Interviewer: The target is a CSD domain-containing protein from Gammaproteobacteria.

Target sequence: MASGKVKWFNNAKGFGFLIADGKEMGDIFAHYSQIVGEGYKSLKANDRVLFDIIEGPKGPHACSIRSEANATQATGAQAHTQQDTVKA

Starting antibody Fv: VH: QVQLVQSGAEVKKPGASVKVSCKASGYTFKGLFSHWVRQAPGQGLEWMGYIVLNGELTKYHQNFKDRVTMTRDTSISTAYMELSRLRSDDTAVYYCARYVFSPDGLRLRQYWGQGTTVTVSS VL: DIVMSQSPSSLSASVGDRVTITCKSSQSITNNVFGAKPLAWYQQKPGKSPKLLIYWGDNLQSGVPDRFSGSGSGTDFTLTISSLQPEDFATYYCQQMGPYRTFGQGTKLEIK

In silico complex, binder last:
Amino acid sequence: MASGKVKWFNNAKGFGFLIADGKEMGDIFAHYSQIVGEGYKSLKANDRVLFDIIEGPKGPHACSIRSEANATQATGAQAHTQQDTVKA
Amino acid sequence: QVQLVQSGAEVKKPGASVKVSCKASGYTFKGLFSHWVRQAPGQGLEWMGYIVLNGELTKYHQNFKDRVTMTRDTSISTAYMELSRLRSDDTAVYYCARYVFSPDGLRLRQYWGQGTTVTVSS
Amino acid sequence: DIVMSQSPSSLSASVGDRVTITCKSSQSITNNVFGAKPLAWYQQKPGKSPKLLIYWGDNLQSGVPDRFSGSGSGTDFTLTISSLQPEDFATYYCQQMGPYRTFGQGTKLEIK
Repeated sequence: MASGKVKWFNNAKGFGFLIADGKEMGDIFAHYSQIVGEGYKSLKANDRVLFDIIEGPKGPHACSIRSEANATQATGAQAHTQQDTVKA
Repeated sequence: QVQLVQSGAEVKKPGASVKVSCKASGYTFKGLFSHWVRQAPGQGLEWMGYIVLNGELTKYHQNFKDRVTMTRDTSISTAYMELSRLRSDDTAVYYCARYVFSPDGLRLRQYWGQGTTVTVSS
Repeated sequence: DIVMSQSPSSLSASVGDRVTITCKSSQSITNNVFGAKPLAWYQQKPGKSPKLLIYWGDNLQSGVPDRFSGSGSGTDFTLTISSLQPEDFATYYCQQMGPYRTFGQGTKLEIK
């Protein structure tokens, strides 16, 4: 699973691009239908995300896009103020 | 123009490991995915996993997750697949494949290695 | 643990026949919002590496004759060869284009 950030996302059109951490992937296409996880419905520039990368019709595509903060929160790293009590 | 050349055939005992190499020539680093696929004698294709970029991103099929390690050395344009705890049903031809997007990102080309025969026998 | 199942496992056909090969996934392997079909089709001849025919369901690869076409949606996908040629006798595989790239078990197409 890759980590990275949202370059930009057009919520009206439902797509945008991600940048993976690392230097050689270029822009990675992101469609809203690939956004998963509870409470996360759209993306905005500079959001931290986790995702899988596939070979899409027109280049690299992101799959299973989720907030890095929510995933990090579940492992005990502090990313939200909700004070979740989830045990590892 | 792009060629993938794999390491030579190997004969192994059960319990051993094998590491297959796949070197690209004529290659630019756009496109970035290195896949490994195996085919047992008389059987179908079996996708093992891929590695992307400098080896920091991998995805393995569950059947191999505990036994496979995929790595790359970009300085020599070479990908590696290591399979440990070999058993007789690991006898197969192991292929590397690289997926390369055109510079504009609009076309996908696939390049396949010639295959590496690994025989696991007691 | 997505299984790709091809049908039939083998078939015999004559030059000029229309051939249809089916691939079924055990569960949905993509979103359908793109309109693209999340499946690739491959041809393999004995002793050779696989050759990609169709990428993302209906995108013909360069150099692949237009007698090859892909169709389908959801969990059911089809490769069609509209008029079989002598060079088309081979084994054909489907592959899902999701995060896991599992293949179907193959369909051997033989000359009658």

All structures and binding effects here are computed rather than measured.

Is LC F34L, numbered sequentially along its chain, bad news for predicted binding?

Designer: No, neither good nor bad. LC F34, in CDR-L1 of the light chain, rests against target F29 and H61, and leucine keeps both partners, although the pose shifts. A nonaromatic hydrophobic side chain seems sufficient here. With no gain, the starting design remains the parent sequence.

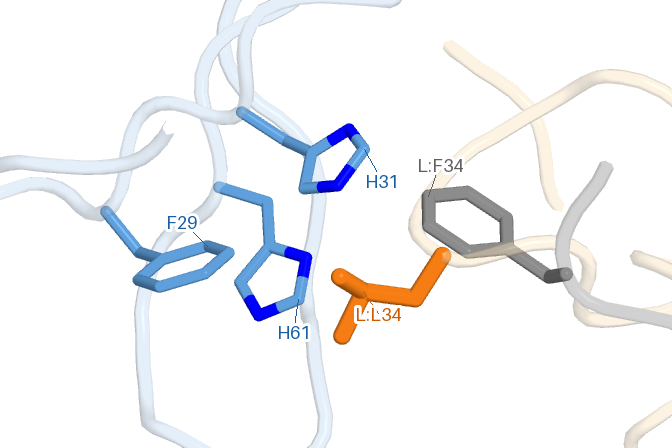
LC F34L near target F29, H31 and H61, with the old binder laid onto the new pose, the old side chain gray, the new one orange and target residues blue. Each close-up shows one of several predicted models, with close polar atoms joined by dashes; the text counts only contacts that most of the models share.

Interviewer: Can HC L53F+F101Y, in the heavy chain, be regarded as beneficial for engaging the target?

Designer: No, it is predicted to be detrimental. HC L53 in CDR-H2 has no steady target contact, while HC F101 in CDR-H3 lies against target E55. The variant cannot be placed reliably, so its contacts are unknown, and neither substitution can be blamed individually.

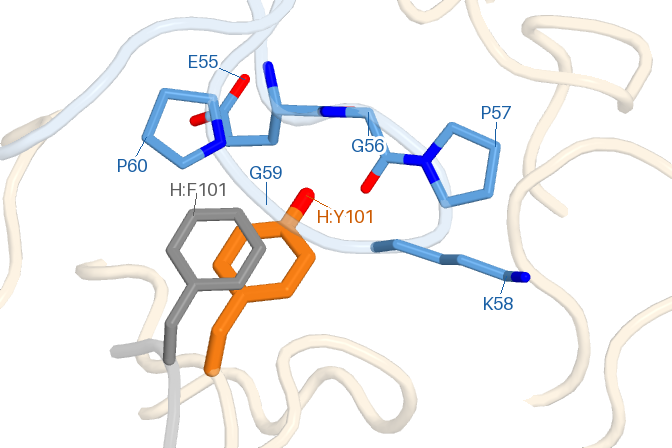
HC F101Y laid onto the earlier pose, beside target E55 through P60.

Interviewer: Does HC F29S + LC Y55K leave affinity intact?

Designer: No, predicted affinity drops. Neither HC F29 in CDR-H1 nor LC Y55 in the framework touches the target steadily, and the variant has no dependable pose, so contacts don't explain this. One or both aromatics may support the binding loops.

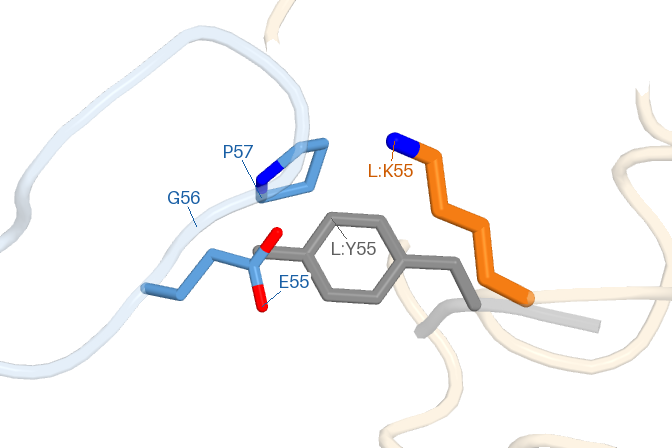
LC Y55K with target E55, G56 and P57.

Interviewer: Does the LC R101K variant retain less affinity than the parent sequence?

Designer: Yes, it is predicted to retain less. LC R101 in CDR-L3 forms a salt bridge with target E55, and with lysine the binding arrangement becomes uncertain. Since the positive charge survives, I infer that arginine's reach or its flat, hydrogen-bonding guanidinium group matters.

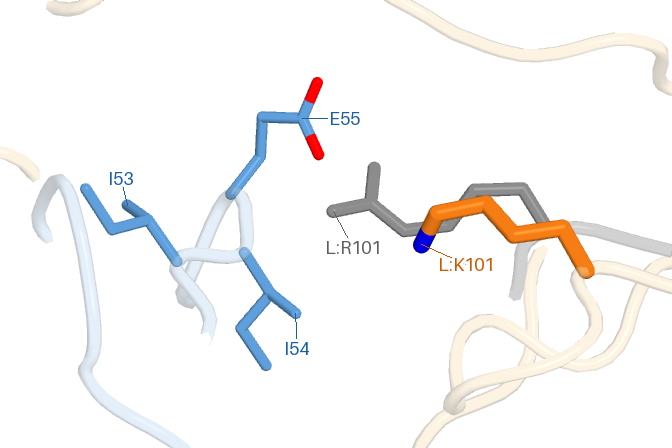
LC R101K laid onto the earlier pose, near target I53, I54 and E55.

Interviewer: Does LC M97W sacrifice binding strength?

Designer: Yes, modelled strength is sacrificed. LC M97 in CDR-L3 only grazes target I54, and tryptophan gives no trustworthy placement. Its rigid double ring may be too bulky for a space that accommodates flexible methionine.

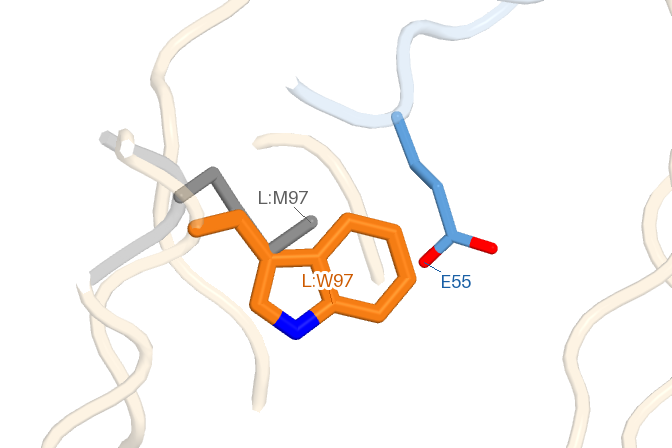
LC M97W with target E55.

Interviewer: Is LC P99Y+R101N bad news for binding?

Designer: Yes, the prediction is bad news. In CDR-L3, LC P99 sits against target D52, I54 and C63, while LC R101 pairs with target E55. The new contacts are unresolved. Asparagine cannot form that salt bridge, and tyrosine lacks proline's backbone constraint, so either could contribute.

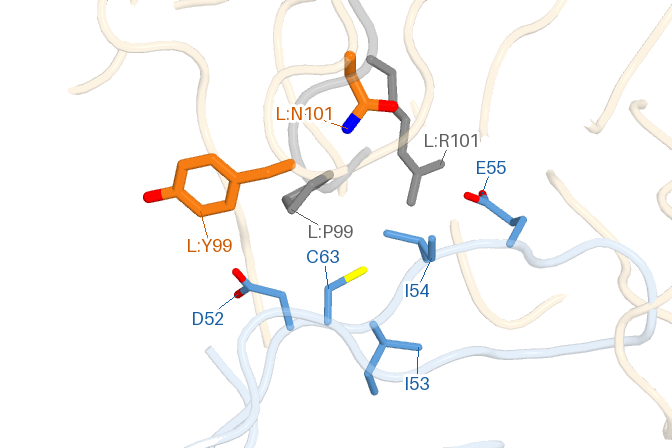
LC P99Y+R101N laid onto the earlier pose, near target D52, I54, E55 and C63.

Interviewer: Can HC Y99K be regarded as beneficial for engagement?

Designer: No, it is predicted to be inconsequential. HC Y99 in CDR-H3 leans on target E55, and lysine keeps that contact while adding a salt bridge. The pose shifts: HC F33 reaches target P60, and HC Y50 settles against target E55, moving its hydrogen bond from the backbone of target I53 to that of E55. Meanwhile, target D52 loses its salt bridge with HC K59 and its contact with LC P99. Gains and losses plausibly cancel, and tyrosine stays.

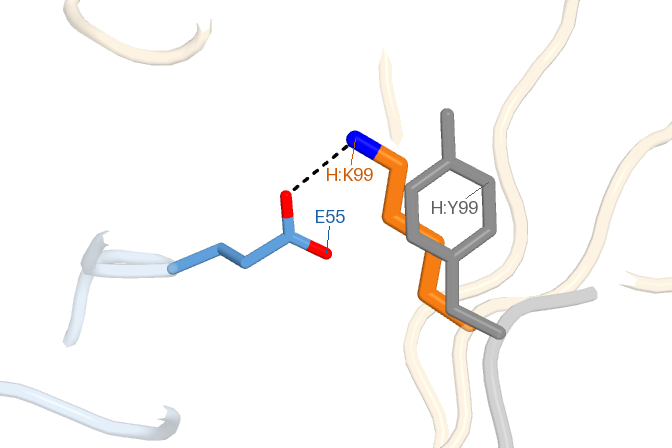
HC Y99K beside target E55, with the old binder laid onto the new pose.

Interviewer: Does HC L57Y leave affinity intact?

Designer: Yes, computed affinity is about the same. HC L57 in CDR-H2 touches target A2. Tyrosine extends that to target M1 and D52 and hydrogen-bonds to D52, but LC P99 loses its contact with that aspartate. This looks like a trade, and it isn't carried forward.

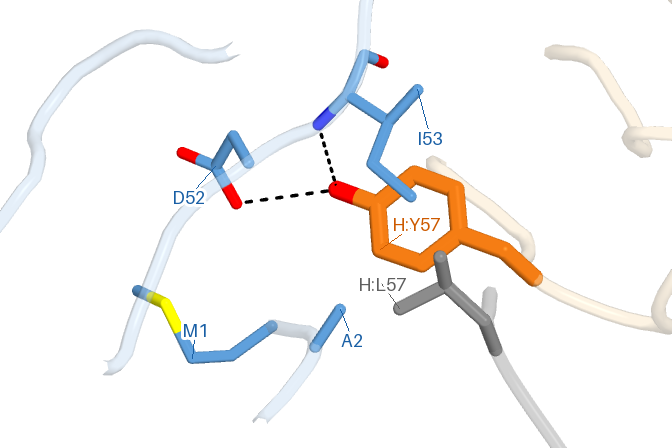
HC L57Y with target M1, A2, D52 and I53.

Interviewer: Does the LC V33P variant retain less affinity than the parent sequence?

Designer: Yes, it is expected to retain less. LC V33 in CDR-L1 rests on target H31, and no clear pose emerges with proline. Proline restricts the backbone and removes an amide hydrogen, which may disfavor the shape this loop needs.

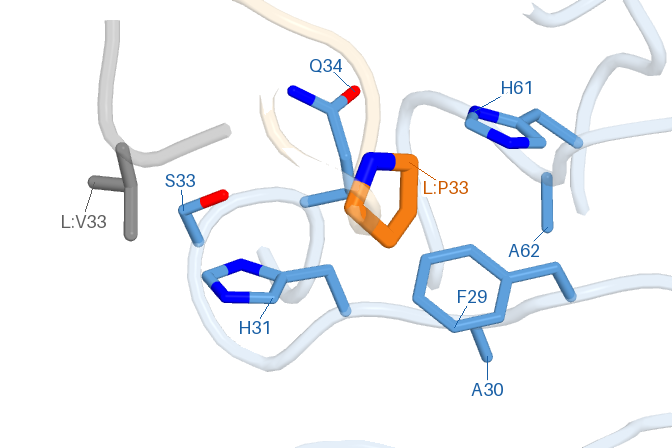
LC V33P laid onto the earlier pose, near target F29, H31 and H61.

Interviewer: Does LC G98K sacrifice binding strength?

Designer: Yes, predicted strength falls. LC G98 in CDR-L3 just brushes target I54, and the lysine variant's placement is uncertain. A long, charged side chain may fit poorly beside that hydrophobic residue, or the loop may need glycine's flexibility.

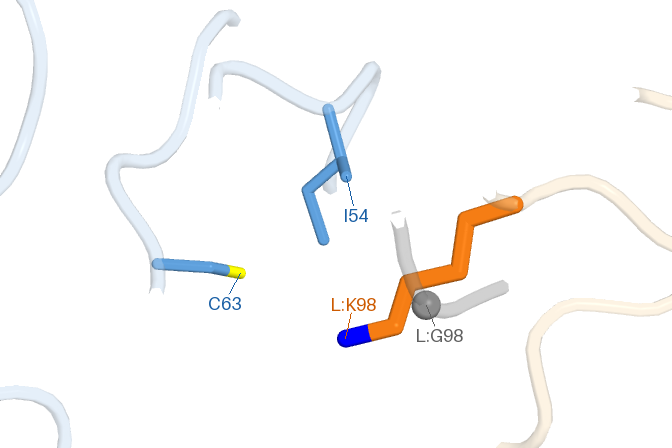
LC G98K with target I54 and C63.

Interviewer: Is LC F34Y+R101S bad news for binding?

Designer: Yes, it's bad news in the prediction. The parent sequence has LC F34 against target F29 and H61 and LC R101 paired with target E55, whereas the variant has no reliable arrangement. Losing the salt bridge would fit the other arginine replacements, but the tyrosine's effect isn't isolated.

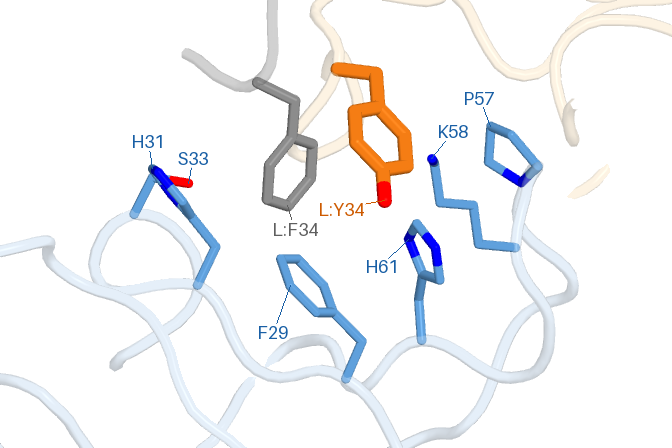
LC F34Y with target F29, H31, P57 and H61.

Interviewer: Can HC L32Q+F33W be regarded as beneficial for engagement?

Designer: No, it is modelled as detrimental. In CDR-H1, HC L32 has no lasting target contact, while HC F33 lies across target I53, I54 and E55. The variant's contacts cannot be assigned. Tryptophan might crowd that strand, though the glutamine could also be responsible.

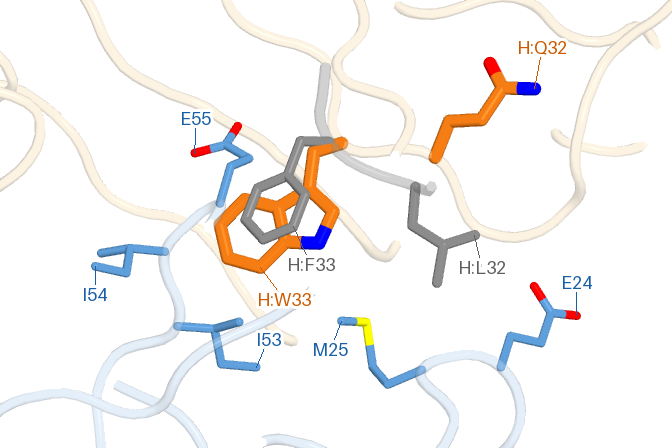
HC L32Q+F33W laid onto the earlier pose, near target E24, M25 and I53 through E55.

Interviewer: Does LC N31Y+P38L leave affinity intact?

Designer: Predicted affinity actually increases, by a large margin. In CDR-L1, LC N31 only skims target S33 and Q34, and LC P38 has no steady partner on the target. The new tyrosine nestles against target Q34, I54 and H61 and hydrogen-bonds to H61, while the leucine also reaches target I54. The pose shifts, and HC F33 loses its contact with that isoleucine. Better coverage of this partly hydrophobic patch probably helps, though I can't divide the credit between the substitutions. This variant becomes the parent sequence.

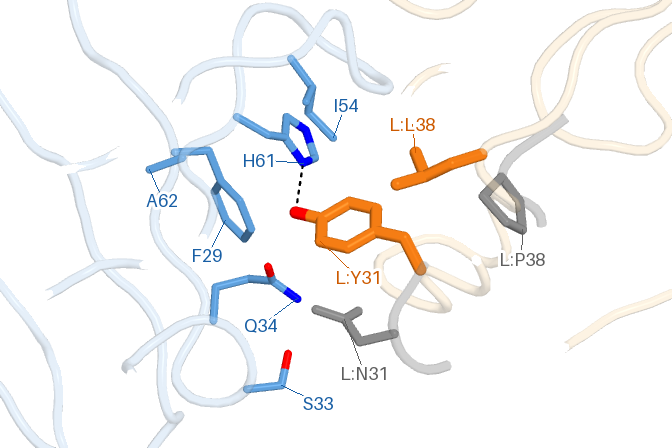
LC N31Y+P38L with target S33, Q34, I54 and H61.

Interviewer: Does the HC F33Y variant retain less affinity than this new parent sequence?

Designer: Yes, it is predicted to retain far less. HC F33 now sits among target M25, I53 and E55, and tyrosine leaves no convincing pose. The only addition is a hydroxyl, which may lack room or be buried without a hydrogen-bond partner. A tight site would also fit the earlier variant containing tryptophan here.

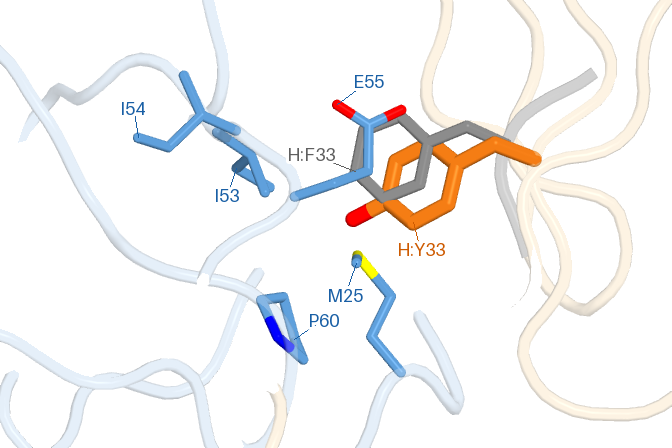
HC F33Y laid onto the earlier pose, near target M25, I53 and E55.

Interviewer: Does HC F101Y on its own sacrifice binding strength?

Designer: No, predicted strength improves greatly. Where phenylalanine lies against target E55, tyrosine rests on target G59 and hydrogen-bonds to the backbone of target G56 and G59. HC L32 also gains contact with target P60. A hydroxyl can both donate and accept hydrogen bonds, which probably suits the accessible backbone of this glycine-rich turn. The earlier loss with HC L53F+F101Y might therefore reflect HC L53F or the different parent sequence. HC F101Y is carried forward.

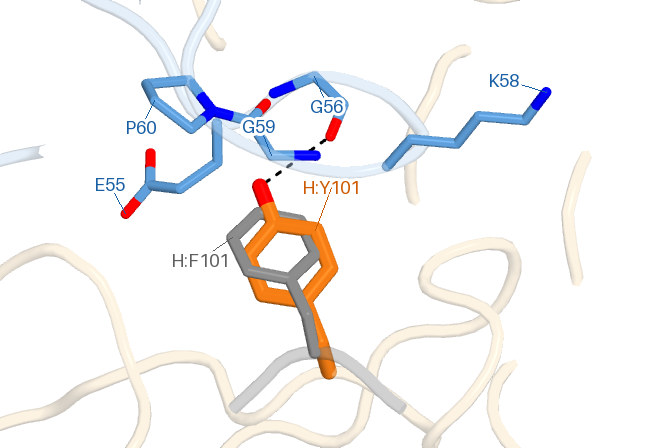
HC F101Y with target E55, G56, G59 and P60.

Interviewer: Is HC L57I bad news for binding?

Designer: No, it is predicted to be neither good nor bad. Isoleucine keeps the contact with target A2 but loses the hydrogen bond from the binder's backbone to target E24. Elsewhere, HC N54 meets target M25, and HC R72 comes close to the similarly charged target K23. As with tyrosine, the position seems tolerant, and leucine stays.

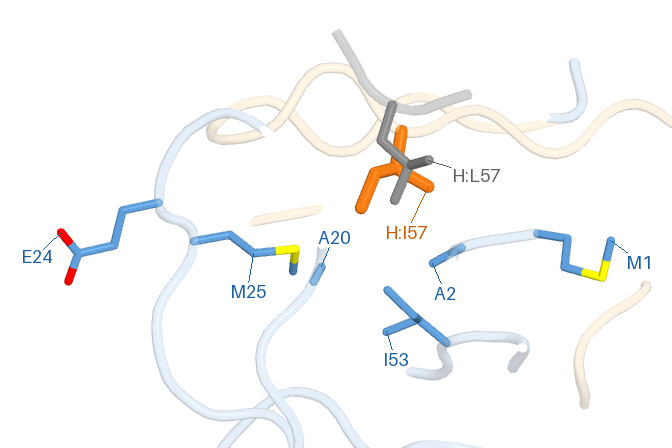
HC L57I with target A2, E24 and M25.

Interviewer: Can LC V33P be regarded as beneficial in the current parent sequence?

Designer: No, it is predicted to be strongly detrimental. Valine and proline both touch target F29 and H31, and the variant even adds contacts from HC N54 to target M25 and from HC Y101 to target E55. The contacts don't explain the loss. Since proline does worse in both backgrounds, backbone strain is a possible cause.

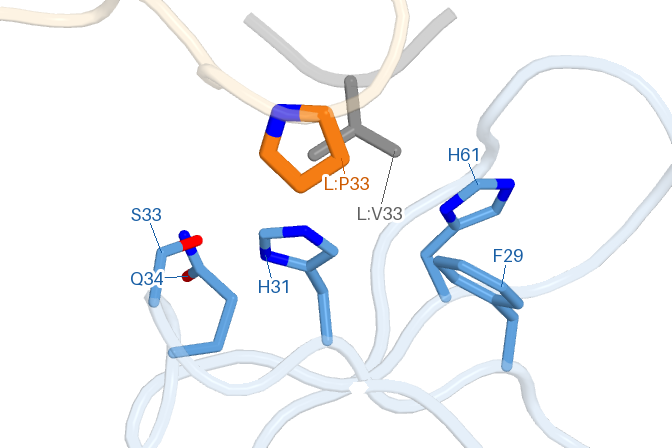
LC V33P with target F29, H31 and H61.

Interviewer: Which design is best overall?

Designer: The one carrying LC N31Y+P38L and HC F101Y. It is predicted to bind far better than the starting design, with a confidently modelled interface.

Final sequence: VH: QVQLVQSGAEVKKPGASVKVSCKASGYTFKGLFSHWVRQAPGQGLEWMGYIVLNGELTKYHQNFKDRVTMTRDTSISTAYMELSRLRSDDTAVYYCARYVYSPDGLRLRQYWGQGTTVTVSS VL: DIVMSQSPSSLSASVGDRVTITCKSSQSITYNVFGAKLLAWYQQKPGKSPKLLIYWGDNLQSGVPDRFSGSGSGTDFTLTISSLQPEDFATYYCQQMGPYRTFGQGTKLEIK

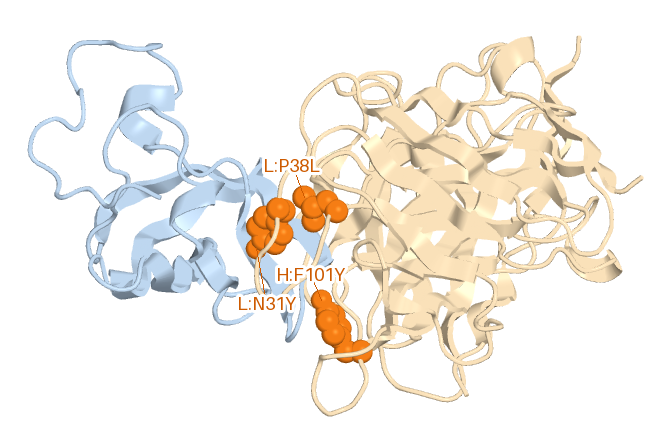
The final complex, with the target pale blue, the binder pale orange and the side chains of LC N31Y+P38L and HC F101Y as orange spheres.

Interviewer: What does this target want from a binder?

Designer: The predictions favor a binder that grips the target strand from D52 to G56 and the turn beyond it. Target E55 takes a hydrogen bond from HC H35 and a salt bridge from LC R101, which also bonds to the backbone of target I53. Arginine is preferred there even over lysine. HC K59 supplies a positive partner for target D52.

The choice of aromatic depends on its surroundings. Phenylalanine is favored at HC 33, against target M25 and I53 through E55, whereas tyrosine is favored at HC 101, where the target backbone offers hydrogen bonds. Tyrosine at LC 31 and leucine at LC 38 are favored as a pair, together covering target Q34, I54 and H61. Beside them, LC V33 and a hydrophobic residue at LC 34 cover target F29 and the nearby histidines.

HC 57, HC 99 and LC 34 tolerate the single substitutions tried without a predicted gain, so an extra contact is no guarantee of improvement. The predictions argue against proline at LC 33, tryptophan at LC 97, lysine at LC 98, enlarging HC F33 and giving up LC R101.